Scientist: What surface of the target, an MmcQ/YjbR family DNA-binding protein from a Chloroflexota bacterium, does this minibinder cover?

Target: MSAQALENLRALKDCSAGQRVTFQARVLRLWDVGGLRMCLVGDDSALMRVEIAEAGVLERKSYEFRDALVRQYPGGWHSATLDEESRVVPLDYEVQISQDEEYIERTFKILSGVQRKKGRAAGRLGPWRHPSSKERGGE

Starting binder: QERRRSYTYEEFKELVEEAREVLGLSPAQYARLLAFLKLFRDPPASDEVIDAFLDFVISLRFQ

Co-folded model of the target and the binder:
Amino acid sequence: MSAQALENLRALKDCSAGQRVTFQARVLRLWDVGGLRMCLVGDDSALMRVEIAEAGVLERKSYEFRDALVRQYPGGWHSATLDEESRVVPLDYEVQISQDEEYIERTFKILSGVQRKKGRAAGRLGPWRHPSSKERGGE
Amino acid sequence: QERRRSYTYEEFKELVEEAREVLGLSPAQYARLLAFLKLFRDPPASDEVIDAFLDFVISLRFQ
Repeated sequence: MSAQALENLRALKDCSAGQRVTFQARVLRLWDVGGLRMCLVGDDSALMRVEIAEAGVLERKSYEFRDALVRQYPGGWHSATLDEESRVVPLDYEVQISQDEEYIERTFKILSGVQRKKGRAAGRLGPWRHPSSKERGGE
Repeated sequence: QERRRSYTYEEFKELVEEAREVLGLSPAQYARLLAFLKLFRDPPASDEVIDAFLDFVISLRFQ
């Protein structure tokens, strides 16, 4: 049972670092940064970056992210991380998105563009088929 | 495993300006972003700082 089910992604701003939360979101973009897997997710309230580990997720699919770990930074609440205690459960409906595709793509370009400008290729990942958080991403 | 490359202050500023223009930040949002940038003025931003920046930028529109 998760510690707290969020009404929506925007509610994350009211959570504490290290808190376990459960939320529903659509996976919008997937990419790899330095061997870490990143996911841009969204709902009708916000977009958010999630670091994924063993969970297999697909772009354009909606999931319940259970027992995700809240990460807090100076200046605000911004992300969640999945670890071995987290689970990702497919939903049989699509989570609605309030942002249009152009905004999502612009957001993704900023996130991934950092890597291209610094000499490291960033790209969208294909479907993740097997949990491998204890194996480094790839090879 | 390769580490992300660190960023100079000038590269970080370029990223801030790109985010402002691409995401259409309001003057208030931009001011908050600049305040965030000032926390990391010293030499090259680590991967953690860059992740915090990206998450902060995403959060600004949904404040």

Colleague: Strands bearing the target's Leu47, Arg49 and Tyr73, and a helix bearing Ile110, Leu111 and Val114. All structures and binding changes here are predicted, not measured. Edited residues are always the binder's; those they touch are the target's.

Scientist: Tyr7 touches Val114 and Lys118; Ile58 touches Leu47 and Leu111. Is methionine in place of both harmful or helpful?

Colleague: Harmful, by prediction. No reliable pose emerges to explain why, and the starting binder remains the current lead.

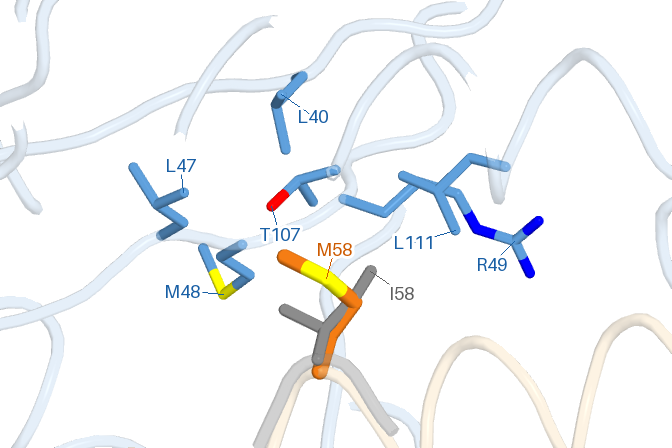
Methionine (orange) in place of Ile58 (gray), with target Leu47 and Leu111 (blue). Each close-up shows one of several predicted models, with close polar atoms joined by dashes; some don't hold up in repeat predictions, and the text doesn't count them.

Scientist: Asp55 salt-bridges Arg49 and hydrogen-bonds Tyr73 and Ser79; Phe56 grazes Gly75. What do glutamate and asparagine in their respective places do to affinity?

Colleague: They lower predicted affinity. The pose is uncertain, and neither edit can be singled out.

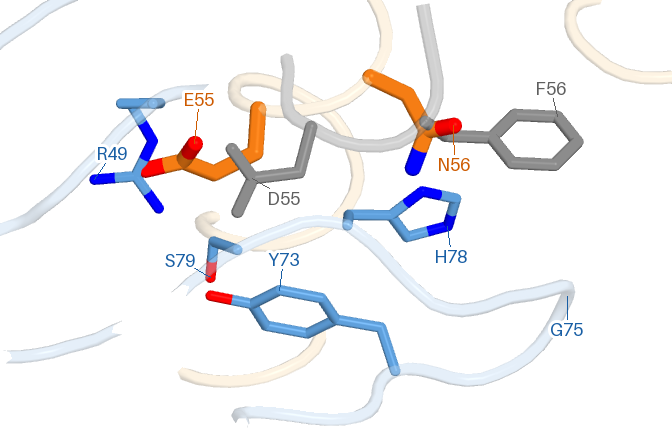
Glutamate and asparagine in place of Asp55 and Phe56, overlaid on the earlier pose, with target Arg49 and Gly75.

Scientist: Does alanine in place of Phe56, with valine in place of Leu60, which lacks steady contacts, reduce binding?

Colleague: No, predicted binding increases, making this mutant the current lead. Both new residues meet Trp77, as does binder Arg32. Smaller side chains may let the third helix settle against that ring.

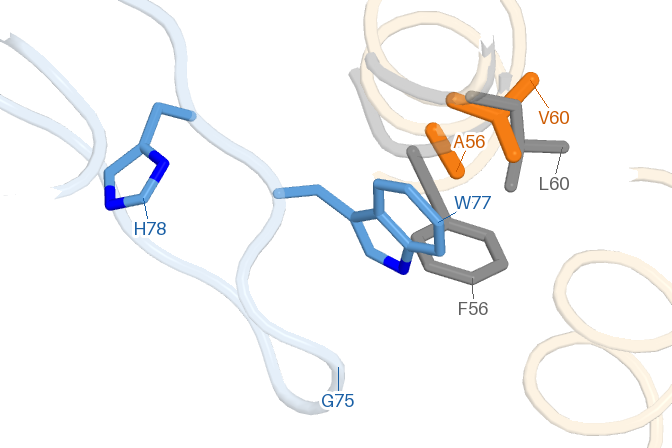
Alanine and valine in place of Phe56 and Leu60, with target Trp77.

Scientist: Phe36 touches Tyr73, Pro74 and Trp77. Would methionine there, with phenylalanine in place of the salt-bridging Asp55, outcompete the current lead?

Colleague: No, it is predicted to lose badly, with no dependable pose. A ring at 55 may crowd the strands.

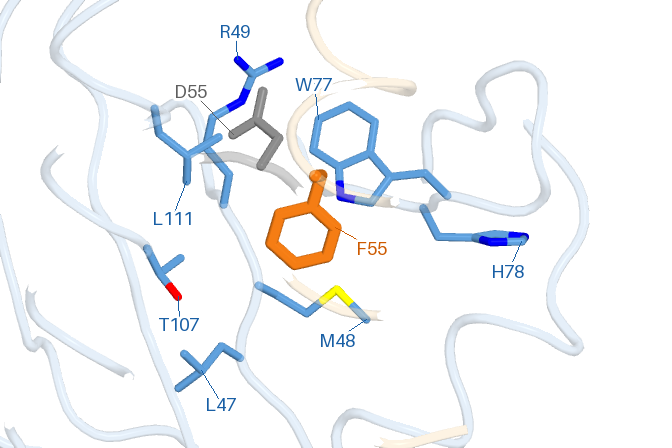
Phenylalanine in place of Asp55, with target Arg49 and Trp77.

Scientist: Leu23 touches Tyr103, Arg106 and Ile110; Phe62 rests against Ala46, Leu47 and Gln99. Do lysine in place of Leu23 and leucine in place of Phe62 weaken or strengthen the grip?

Colleague: They greatly weaken the predicted grip. Placement is unclear, but either edit could disturb a nonpolar contact.

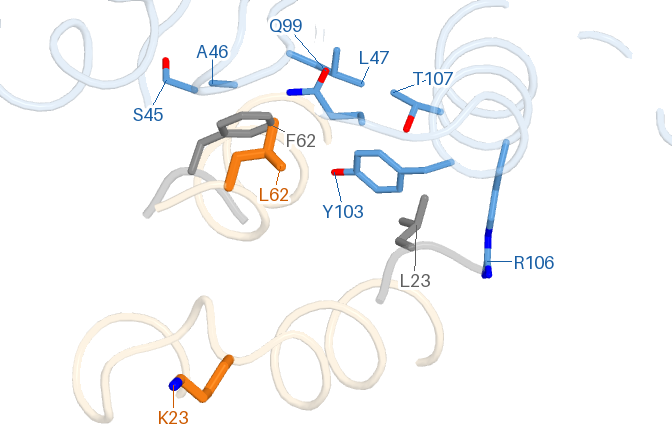
Lysine and leucine in place of Leu23 and Phe62, with target Tyr103 and Leu47.

Scientist: Take phenylalanine in place of Tyr7, methionine in place of Phe53, and tryptophan in place of Leu23 and Val60. The first two border Val114, Leu23 meets Ile110, and Val60 meets Trp77. True or false: binding changes very little.

Colleague: False; predicted binding deteriorates sharply, without a trustworthy pose. The tryptophans may be too bulky.

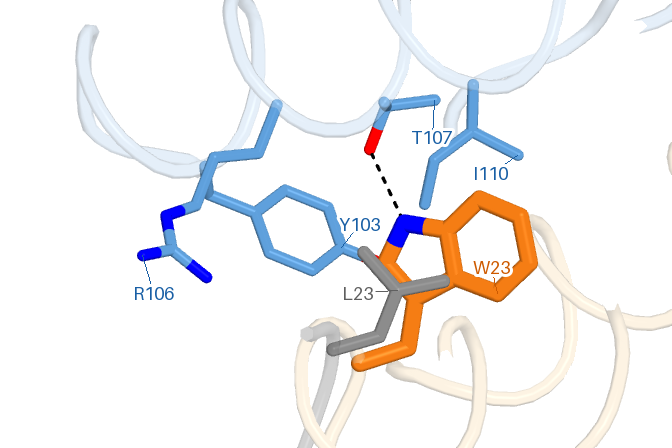
Tryptophan in place of Leu23, with target Tyr103 and Ile110.

Scientist: Glu2 has no steady partner; Ser59 touches Trp77. Are arginine in place of Glu2 and glutamine in place of Ser59 harmful or helpful?

Colleague: Helpful, the predictions say, and both carry forward. Arg2 stays free, while Gln59 keeps Trp77 and hydrogen-bonds the His78 backbone. Its longer reach plausibly helps, though it isn't tested alone.

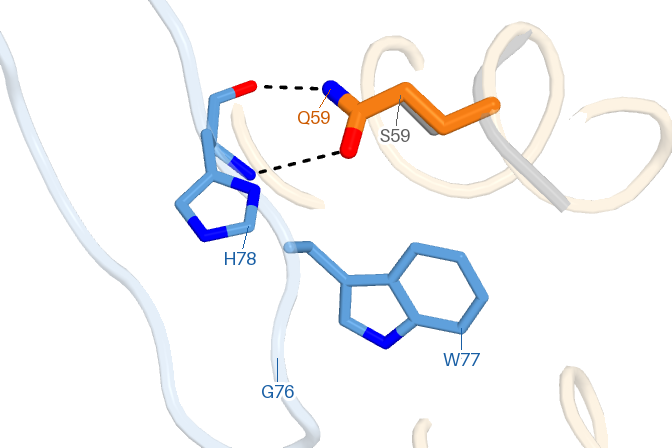
Glutamine in place of Ser59, with target Trp77 and His78.

Scientist: Glu11 salt-bridges Lys118. What does glutamine in its place do to affinity?

Colleague: Nothing meaningful to predicted affinity, so the current lead stays. Gln11 has no steady contact, suggesting the bridge contributes little.

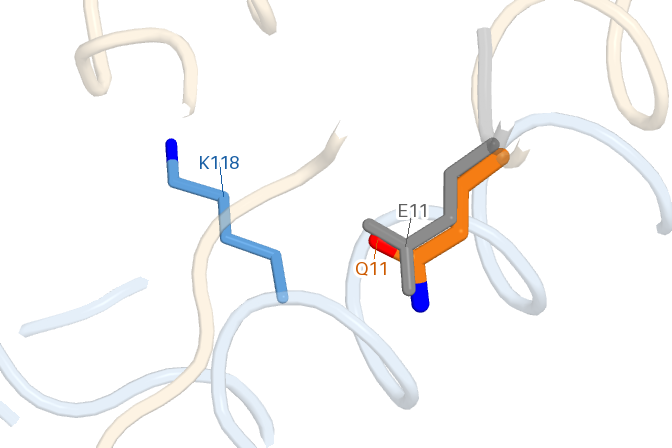
Glutamine in place of Glu11, with target Lys118.

Scientist: Ala19 and Val57 graze Ile110, Leu54 touches Leu111 and Val114, and Asp55 pairs with Arg49. Does isoleucine in place of the first two, with phenylalanine at 54 and glutamate at 55, reduce binding?

Colleague: Yes, predicted binding falls. Both isoleucines meet Ile110 and Glu55 keeps the bridge, but the pose shifts and Phe54 trades Val114 for Trp128. Added bulk may displace the helix.

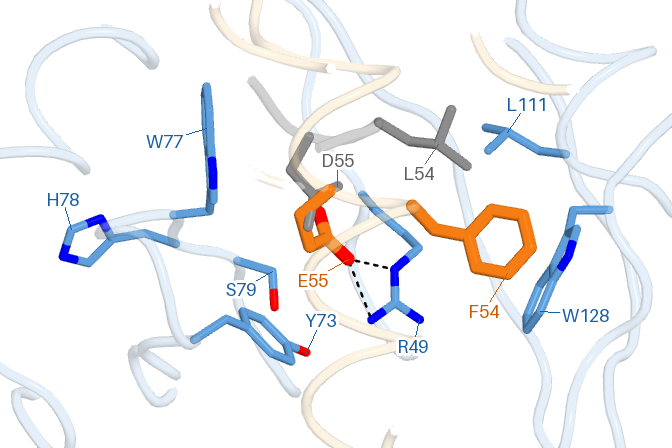
Phenylalanine and glutamate in place of Leu54 and Asp55, with target Arg49, Leu111 and Trp128.

Scientist: Would asparagine in place of Asp55, beside Arg49 and Tyr73, outcompete the current lead?

Colleague: Plausibly not; they are predicted to be evenly matched, so aspartate stays. Asn55 keeps Tyr73 but loses the salt bridge, suggesting the charge is dispensable.

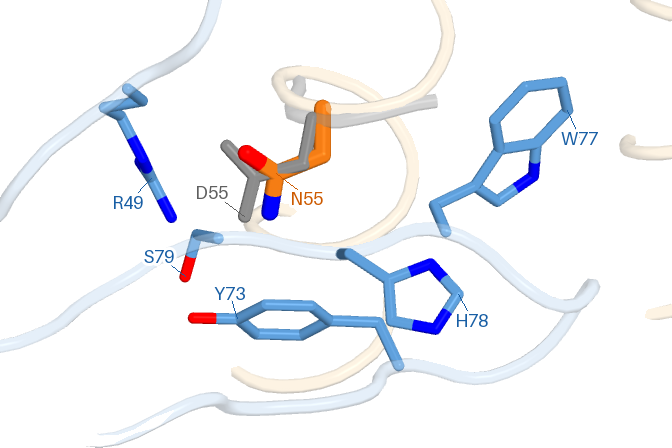
Asparagine in place of Asp55, with target Arg49 and Tyr73.

Scientist: Gln59 bonds to His78, and Phe62 covers Ala46, Leu47 and Gln99. Do leucine and asparagine in their respective places weaken or strengthen the grip?

Colleague: The modelled grip is far weaker. Leu59 loses His78; Asn62 bonds to the Leu47 backbone but stops packing against Leu47 and Gln99. That bond probably cannot repay the losses.

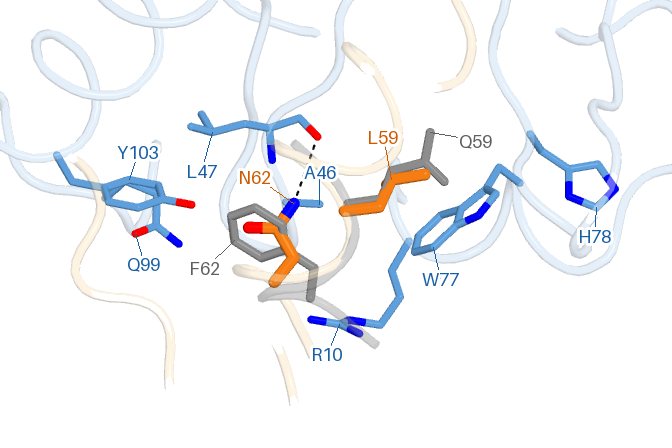
Leucine and asparagine in place of Gln59 and Phe62, with target His78 and Leu47.

Scientist: Arg3 makes no lasting contact. True or false: tyrosine in its place changes binding very little.

Colleague: False; predicted binding improves, and this mutant becomes the current lead. The pose shifts and Tyr3 lies against Val33 and Gln115, its ring perhaps anchoring the binder's opening loop.

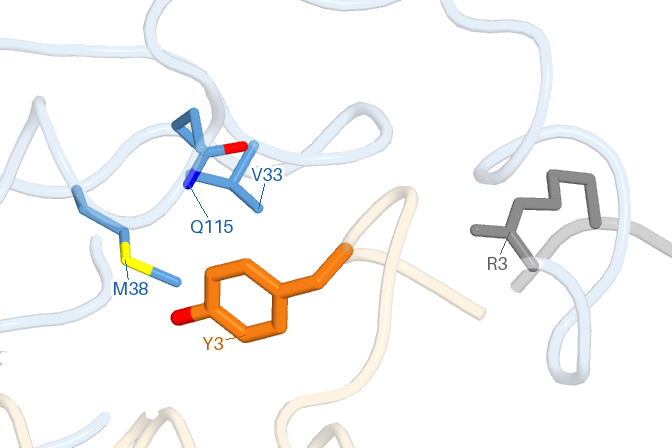
Tyrosine in place of Arg3, with target Val33 and Gln115, the old binder overlaid on the new pose.

Scientist: Arg2 now salt-bridges Glu51, Thr8 is free, Gln59 holds His78, and Phe62 reaches Gln99. Are lysine, tyrosine, valine and glutamine in their respective places harmful or helpful?

Colleague: Very harmful, by prediction. Lys2 keeps the bridge and Tyr8 stays free, but Val59 loses His78 and Gln62 loses Gln99. Suspicion again falls on 59 and 62, without separating them.

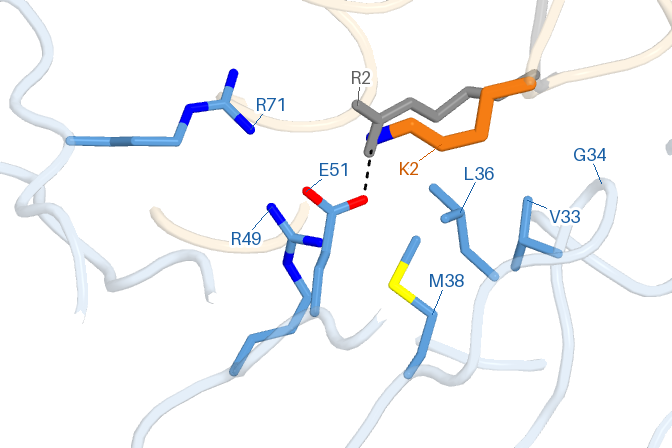
Lysine in place of Arg2, with target Val33 and Glu51.

Scientist: Arg4 is free, Val22 touches Arg106 and Ile110, Asp55 bridges Arg49, and Ile58 touches Leu40, Leu47, Met48, Arg49 and Leu111. What do glycine in place of Arg4, serine in place of Asp55, and alanine in place of Val22 and Ile58 do to affinity?

Colleague: They raise predicted affinity, and all carry forward. Gly4 stays free, Ala22 keeps its backbone bond to Arg106, Ser55 hydrogen-bonds Arg49, and Ala58 touches only Met48. Smaller residues may seat the helix closer, since binder Asp51 gains a backbone bond to Arg49 and binder Val57 reaches Leu111.

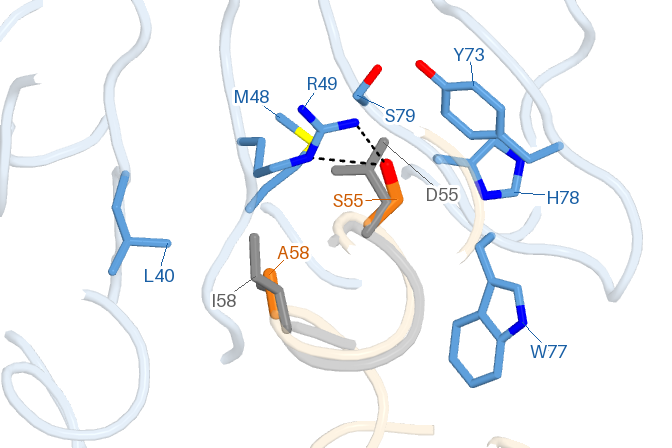
Serine and alanine in place of Asp55 and Ile58, with target Met48 and Arg49.

Scientist: Ala19 grazes Ile110, Arg32 bonds to Gly75, Asp51 bridges Arg49, and Ala56 touches Trp77. Do tyrosine, leucine, glutamate and isoleucine in their respective places reduce binding?

Colleague: Yes, predicted binding drops steeply, with no settled pose. Crowding or lost polar bonds could be responsible.

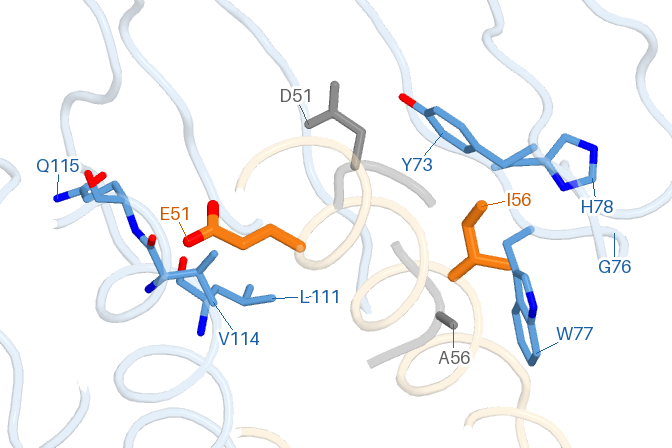
Glutamate and isoleucine in place of Asp51 and Ala56, overlaid on the earlier pose, with target Tyr73 and Trp77.

Scientist: Glu14 has no steady partner; Leu54 touches Arg49, Leu111 and Val114. Would alanine in place of Glu14, with glutamine in place of Leu54, outcompete the current lead?

Colleague: No, it is expected to lose heavily. The pose is unresolved, but a polar amide probably suits that greasy patch poorly.

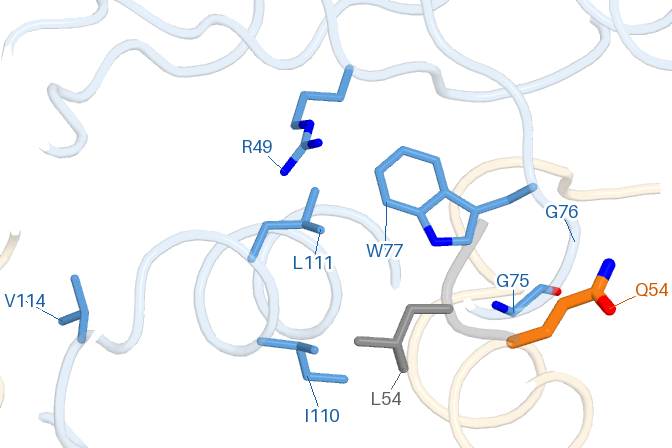
Glutamine in place of Leu54, with target Leu111 and Val114.

Scientist: Tyr3 now touches Val33 and Val114. True or false: tryptophan in its place changes binding very little.

Colleague: True, as modelled, so tyrosine stays. Trp3 keeps only Val33, suggesting either ring serves there.

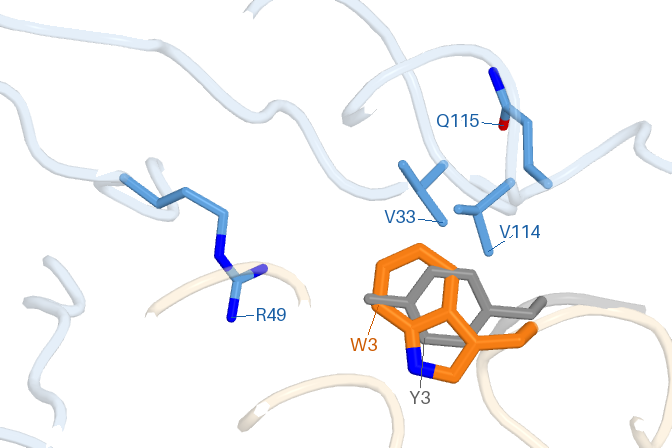
Tryptophan in place of Tyr3, with target Val33 and Val114.

Scientist: Which mutant is best overall?

Colleague: The one carrying Arg2, Tyr3, Gly4, Ala22, Ser55, Ala56, Ala58, Gln59 and Val60. It has a confidently modelled interface and is predicted to bind far better than the start.

Final binder: QRYGRSYTYEEFKELVEEAREALGLSPAQYARLLAFLKLFRDPPASDEVIDAFLSAVAQVRFQ

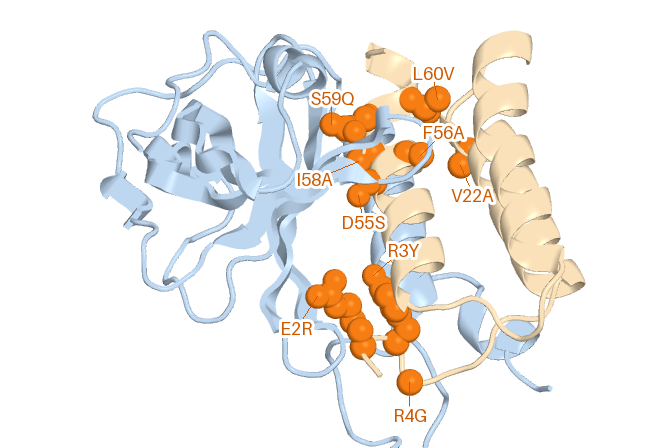
The final complex, target pale blue and binder pale orange, with side chains changed from the start as orange spheres.

Scientist: What does this target want from a binder?

Colleague: The predictions favor a close-fitting third helix: nonpolar Leu54 against target Leu111 and Val114, acidic Asp51 beside target Arg49, and small residues at 55, 56 and 58. Further along, they favor Gln59 bonding to the target's His78 backbone, compact Val60 against target Trp77, and aromatic Phe62 over target Leu47. Elsewhere, they favor binder Leu23 on the target helix and an aromatic residue at 3 against target Val33.

They argue against added bulk at binder positions 54 to 58, polar side chains at 23, 54 or 62, and purely nonpolar ones at 59. Only the gain at 3 comes from an isolated edit, so the other preferences remain inferences.